# A helical minibinder against a thioredoxin-like protein

The starting design is a 63-residue minibinder that lays two helices against a thioredoxin-like protein from Tenacibaculum. Everything said here about structures and binding comes from computed predictions, not measurements.

Target sequence: MNKSKNHYLGVREYIWILFCFTFLIGCSKRNETDFSKKALQDILVTKAGDSIKVEDVFALNTDKKLVFNIWASWCKDCLNSIPKNNTLMREYSDFHYINISIDKNYMEWSKALHKYDVFGDHYYLPSGWDGDFSEFLQLDWIPRYLIVNEDKTIEVFDCTRLKENVLDNTLKN

Starting design: NKLPAGMRSSEDLEEARFYLDLFRGLYAVFKRKGDPLSRKKVRQAEAEIREYEFIVPALKALQ

Predicted starting complex, target first:
């Protein structure tokens, strides 16, 4: 069983493993370190109704790492996370917390901000799932978290659950 | 009397009144801005206002 014949079968398995590895590398964009220009130019709307660019959020918040929370008021997992997230975010005050909603429209988002106590700063993303920001993130699930360094480099690209160990690890860097 | 189909029956009267006032306020904000993106939000606010102008008296009648 463990002779030269098994050695030749190992070569076939090695080729298959290389194929799978190449496929994963060529197909995935799940770990980006720099925002694309298109993502930075996407439009956010403030609570006052003003349109700004995603890049303007970074210009306004230069002194701490940013934690993005991409959510919507129709998302049960997002809503169920609010109490734990609020507790964690108040404990970890060395971050700026940026909530970006992909709600159906501005009116549903405004209603949601009254109904739910979500800690942090708030923006609405009119382009929703299909805009340049969401396309860059390869957004296919919410809640979605990102952690972005002061220099706009992405420290955590793809996270679906905000936890103490994730925040602790990013502060060490 | 039952609420019409499509009504947000899970909301109580106090909530419905608050949302009507919220959308009337947002209508005024976006109407004043006047740019193309704000005109879309005006139409969205108008739709919500029409819905709640129906919902509020319907909920009041159920009290």

The binder's helix 1 runs along a target helix carrying Tyr106, Met107, Ser110, Lys111 and His114, and reaches Gly49 and Asp50 on a nearby strand. Helix 2 meets the target's Val45, Asn105, Tyr106, Met107 and Lys111. Mutations always refer to the binder, and each design is compared with its parent, the best design so far.

## The aromatic face of helix 1

What does Tyr19Leu/Phe30His/Tyr52Phe do? Predicted affinity falls. In the parent, Tyr19 lies against the target's Lys111 and His114, Phe30 covers Gly49, Tyr106 and Met107, and Tyr52 on helix 2 hydrogen-bonds to Lys111. Phenylalanine cannot make that bond, but no reliable binding arrangement emerges, leaving the cause open.

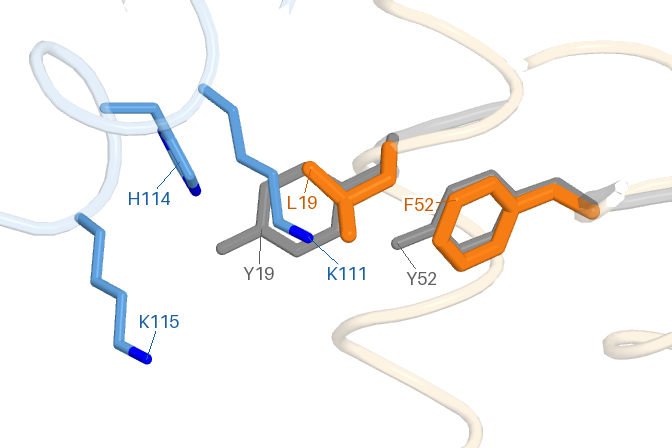
Tyr19Leu and Tyr52Phe overlaid on the parent's pose near target Lys111 and His114, with old side chains gray, new ones orange and target residues blue. These views use one predicted model apiece and draw its polar contacts as dashes; only those that persist from model to model count as bonds in the text.

How does Phe30Met fare alone? It is predicted to be damaging, and the binder's placement becomes uncertain. Methionine is hydrophobic but flexible, so the target's Gly49, Tyr106 and Met107 may suit a flat, rigid ring better.

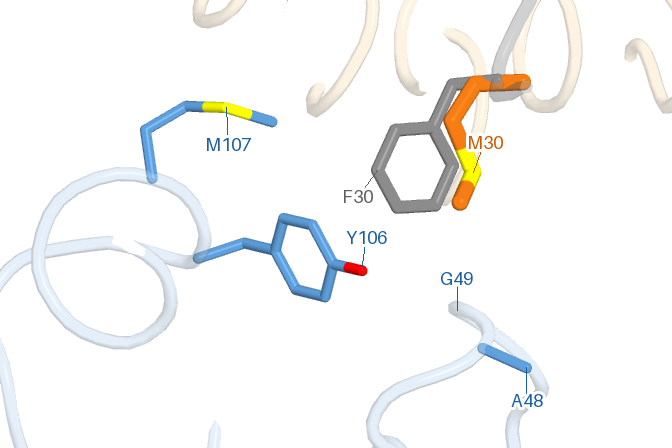
Phe30Met beside target Gly49, Tyr106 and Met107.

What about Phe18Trp/Tyr19Lys/Phe23Leu? The modelled interface deteriorates, with no clear docking. The parent's three rings together cover the target's Met107, Lys111 and His114. Two are removed here, and the new lysine might also repel Lys111.

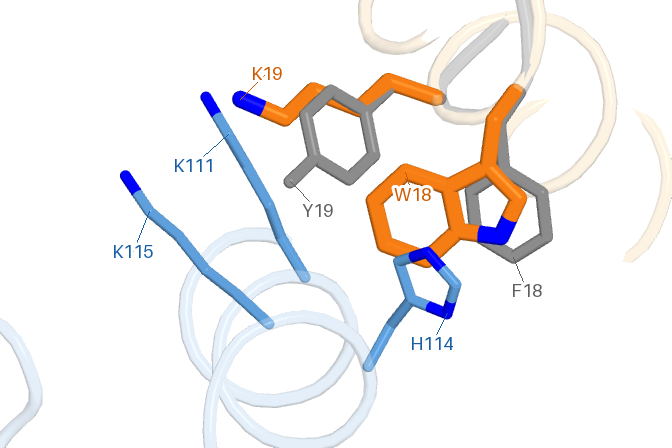
Phe18Trp and Tyr19Lys overlaid on the parent's pose near target Lys111 and His114.

## Around the target's His114

How does Phe18Tyr/Tyr19Trp/Gln44Arg compare? It is expected to reduce affinity. Both positions facing the target's His114 stay aromatic, although tryptophan needs more room, while arginine brings length and charge to the helix 2 site beside Asn105. Without a dependable model of the complex, none can be singled out.

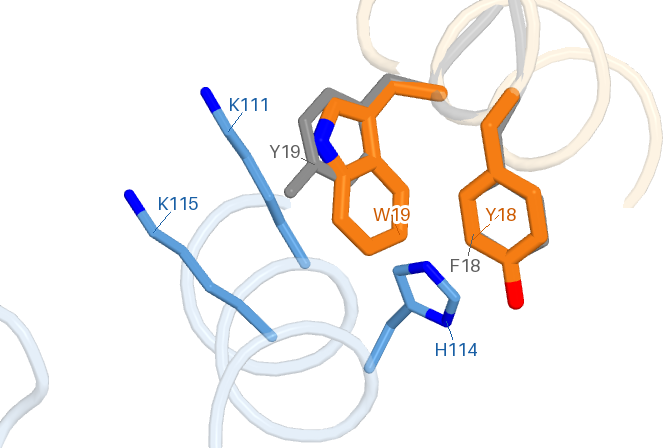
Phe18Tyr and Tyr19Trp overlaid on the parent's pose near target Lys111 and His114.

What follows from Phe18Asn/Leu22Thr? Predicted affinity drops, and the binder finds no convincing position. Phe18 and Leu22 rest on the target's His114 and Ser110, respectively. Their smaller, polar replacements probably bury less surface and are less inclined to form a helix.

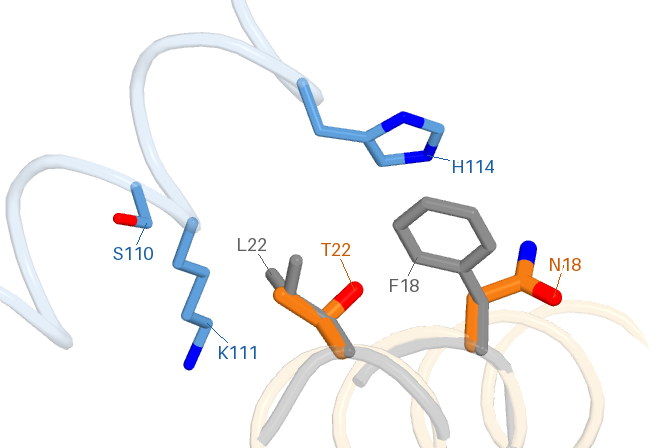
Phe18Asn and Leu22Thr overlaid on the parent's pose near target Ser110 and His114.

What does Tyr19Phe/Tyr27Arg bring? Predicted affinity rises, and this design becomes the parent. Phe19 keeps the packing on the target's Lys111 and His114, so the hydroxyl appears dispensable. Position 27 on helix 1 has no lasting target contact before or after. The binder's Arg8 no longer sits near the like-charged Lys111, but its Glu11 loses a salt bridge to that lysine. Neither mutation can be credited separately.

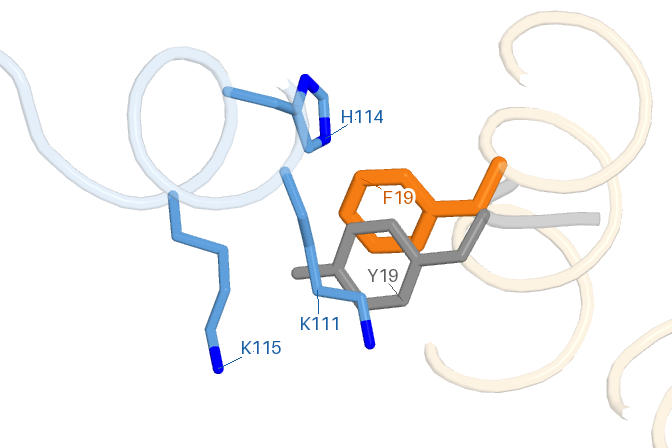
Tyr19Phe beside target Lys111 and His114.

And Phe18Tyr/Ala28Glu/Gln44Glu? The modelled interface improves, and all three mutations are carried forward. Tyr18 still lies on the target's His114, now joined by the binder's Glu15, and Glu44 still packs against Asn105. Position 28 on helix 1 remains without a stable target contact. These modest differences do not reveal which mutation helps.

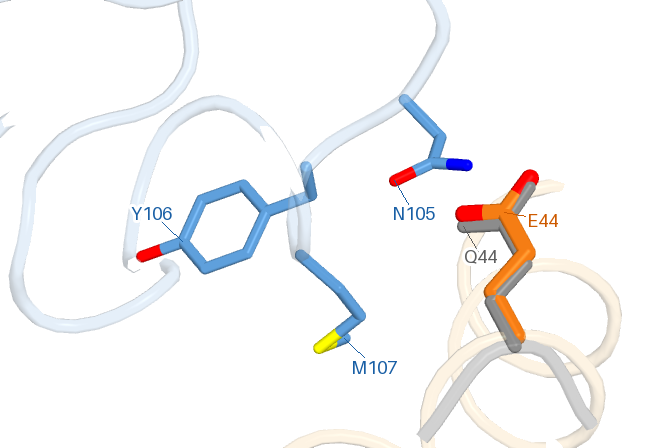
Gln44Glu beside target Asn105, Tyr106 and Met107.

What happens with Phe19Leu/Phe23Tyr/Lys33Val? Predicted affinity falls sharply, leaving no trustworthy complex. Leucine removes a ring from the target's Lys111 and His114, and tyrosine adds a hydroxyl where Phe23 meets Met107 and Lys111. Valine cannot form Lys33's salt bridge with the target's Asp50. Any of these could contribute.

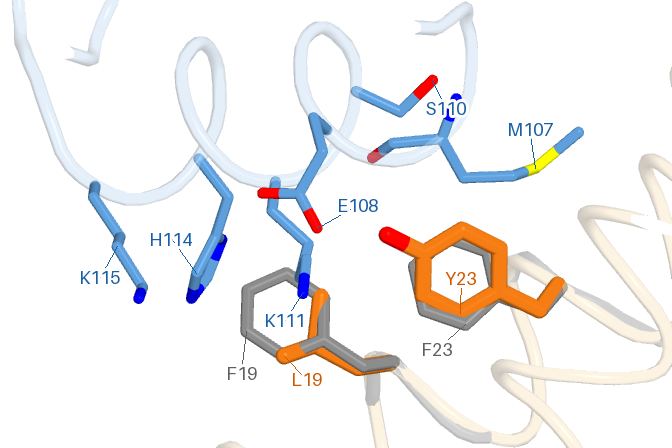
Phe19Leu and Phe23Tyr overlaid on the parent's pose near target Met107, Lys111 and His114.

## Helix 1 and the Asn105 edge

How does Phe30His/Glu44Asp perform? It is predicted to be strongly damaging, and the docking is unresolved. Histidine offers a smaller, more polar ring to the target's Gly49, Tyr106 and Met107, while aspartate shortens the reach toward Asn105. The result fits a preference for phenylalanine at 30 without isolating it.

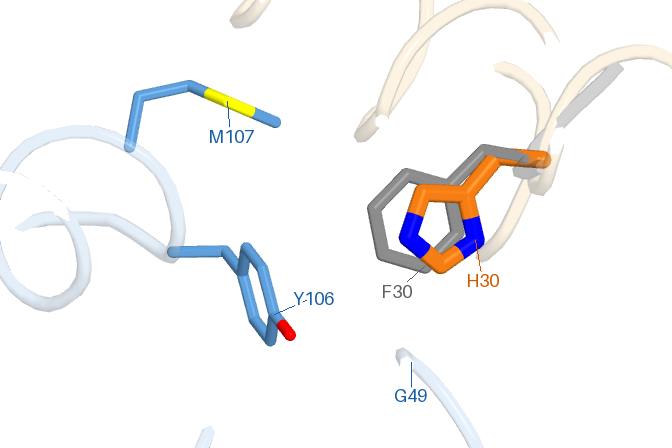
Phe30His overlaid on the parent's pose near target Gly49, Tyr106 and Met107.

What is the effect of Glu15Val/Phe23Leu/Lys33Ala? The modelled interface deteriorates badly, with no settled arrangement. All three side chains shrink, at sites facing the target's His114, Met107 and Asp50, respectively. Lost packing and the missing salt bridge are both plausible causes.

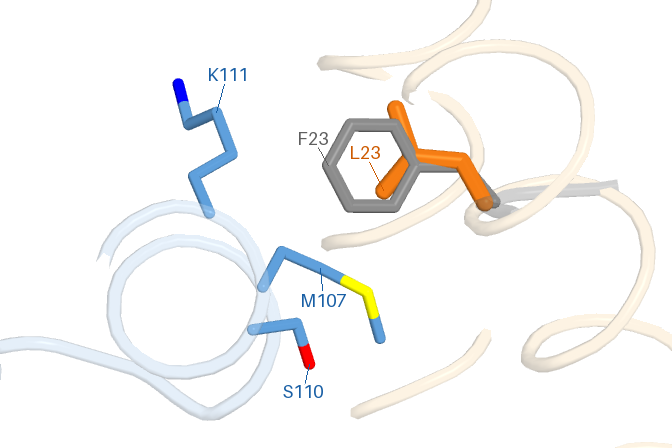
Phe23Leu overlaid on the parent's pose near target Met107 and Lys111.

Where does Phe23Thr/Glu44Tyr lead? It is expected to reduce affinity greatly, and the binder cannot be placed reliably. Threonine is probably too short to span the target's Met107 and Lys111 as Phe23 does, while tyrosine adds bulk beside Asn105.

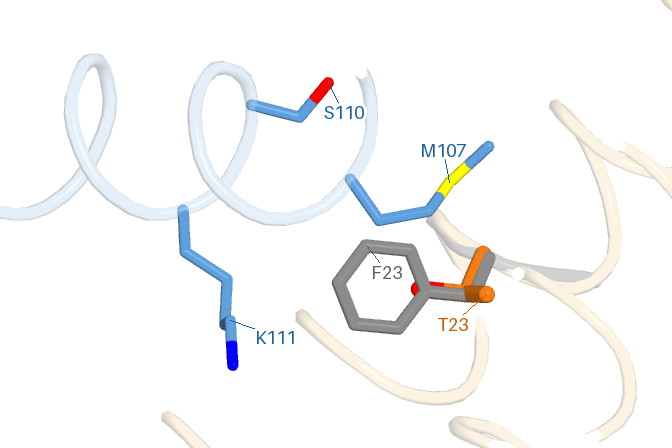
Phe23Thr overlaid on the parent's pose near target Met107 and Lys111.

What does Phe19Glu do by itself? Predicted affinity drops steeply, and no well-defined complex forms. Glutamate might seem a natural partner for the target's Lys111, but lysine also has a long hydrocarbon stem. A ring covering that stem and His114 appears more valuable here than an opposite charge.

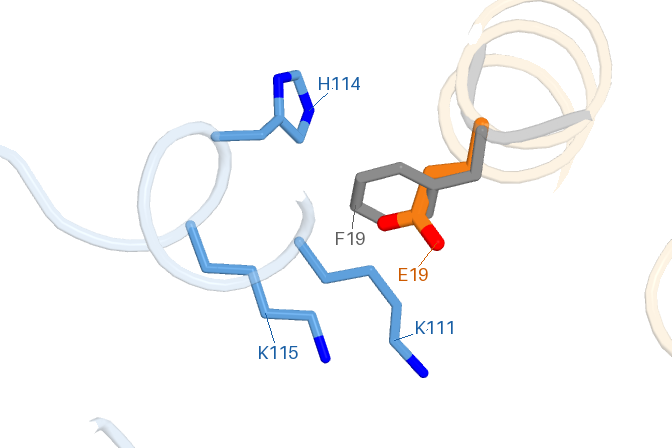
Phe19Glu overlaid on the parent's pose near target Lys111 and His114.

And Glu15Gln/Leu22Gln/Glu44Gln? This is predicted to be very damaging, with the binder's position left in doubt. Charges disappear beside the target's His114 and Asn105, and Leu22, which only grazes Ser110 in the parent, turns polar. The contacts do not explain so large a loss.

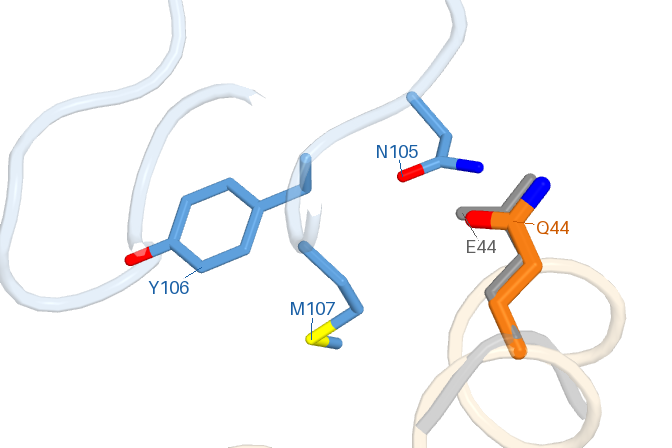
Glu44Gln beside target Asn105, Tyr106 and Met107.

## Around the target's Tyr106 and Met107

What comes of Leu22Glu/Lys33Glu/Lys41Glu? Predicted affinity falls a long way. Glu22 gains a hydrogen bond to the target's Ser110, and Glu41 on helix 2 trades packing on Tyr106 for a hydrogen bond to its backbone. The binder's Val29 and Leu37 also reach Gly49 and Pro126, respectively. However, Glu33 now faces the target's Asp50 with a like charge, and the binder's Phe30 loses touch with Met107. These costs may outweigh the new contacts.

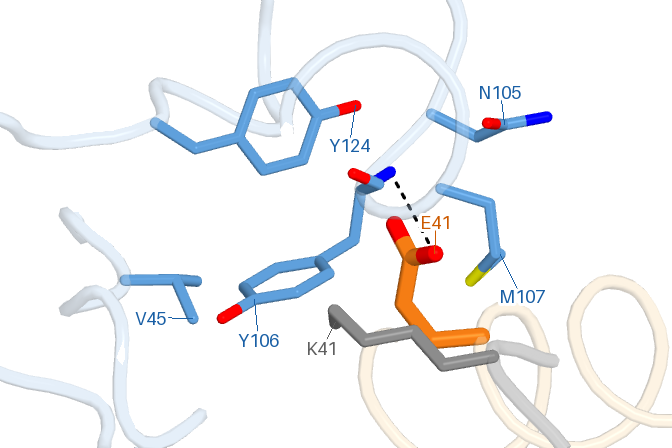
Lys41Glu beside target Val45, Asn105 and Tyr106.

How does Phe23Leu fare on its own? The modelled interface deteriorates severely, and the binder has no assured placement. Leucine is hydrophobic too, so the contact with the target's Met107 and Lys111 seems to need phenylalanine's size and flat shape. This mutation could account for much of the loss in the earlier designs containing it.

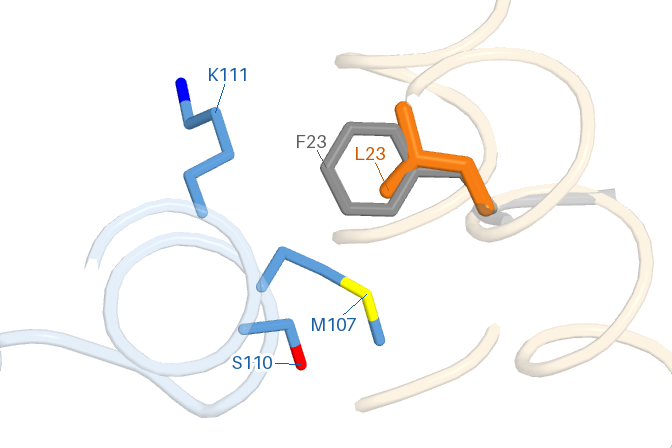
Phe23Leu overlaid on the parent's pose near target Met107 and Lys111.

What does Lys41His do? It is expected to enhance affinity greatly, and it is kept. Like lysine, histidine packs on the target's Tyr106. In addition, the binder's Leu37 now touches Pro126, and Glu44 hydrogen-bonds to the Tyr106 backbone. A compact, largely neutral ring may let helix 2 settle more snugly than a long, charged chain does.

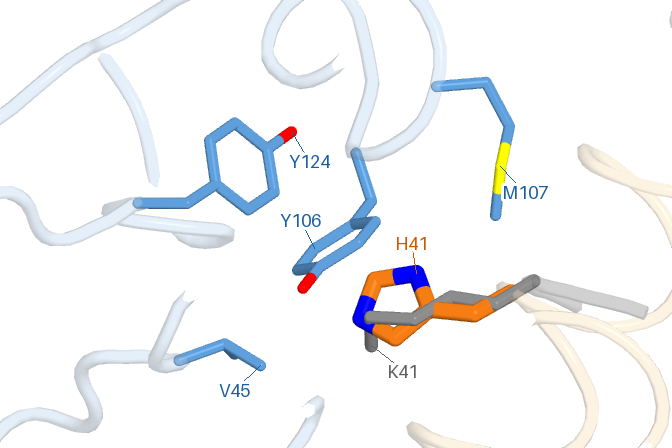
Lys41His beside target Val45, Tyr106 and Tyr124.

## What this target wants from a binder

The best design overall carries Phe18Tyr/Tyr19Phe/Tyr27Arg/Ala28Glu/Lys41His/Gln44Glu. Its interface is modelled with confidence, and its predicted affinity is far above that of the start.

Final design: NKLPAGMRSSEDLEEARYFLDLFRGLREVFKRKGDPLSRKHVREAEAEIREYEFIVPALKALQ

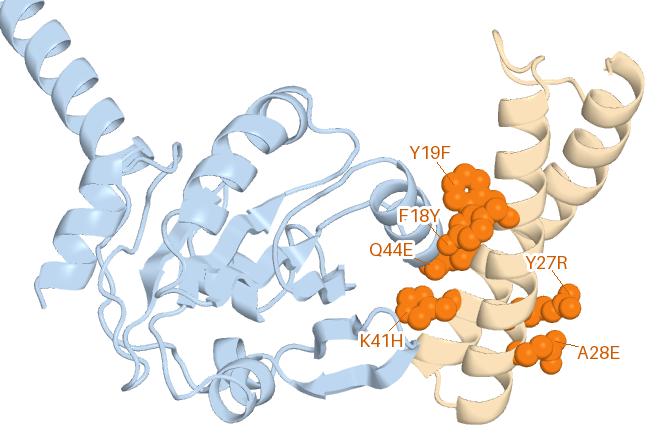
The whole final complex, with the target pale blue, the binder pale orange and side chains that differ from the start as orange spheres.

The predictions favor a row of phenylalanines on the binder's helix 1: Phe19 on the target's Lys111 and His114, Phe23 on Met107 and Lys111, and Phe30 on Val45, Gly49, Tyr106 and Met107. Single mutations support each. The binder's Glu15, Tyr18 and Leu26 extend this surface, and Lys33 pairs with the target's Asp50, though their individual contributions are untested.

On helix 2, the predictions favor histidine at 41 against the target's Tyr106, the only gain traced to one mutation. Around it, Leu37 meets Pro126 and Glu44 accepts a backbone hydrogen bond from Tyr106. The binder's Ala45 and Glu48 pack on Met107, and Glu48 also forms a salt bridge with Lys111 despite lying near the target's Glu108.

The predictions argue against replacing the rings at 19, 23 and 30 with charged or non-aromatic side chains, even hydrophobic ones. More tentatively, since these changes come only in combination, they discourage a polar residue at 22 and removing or reversing the positive charge at 33.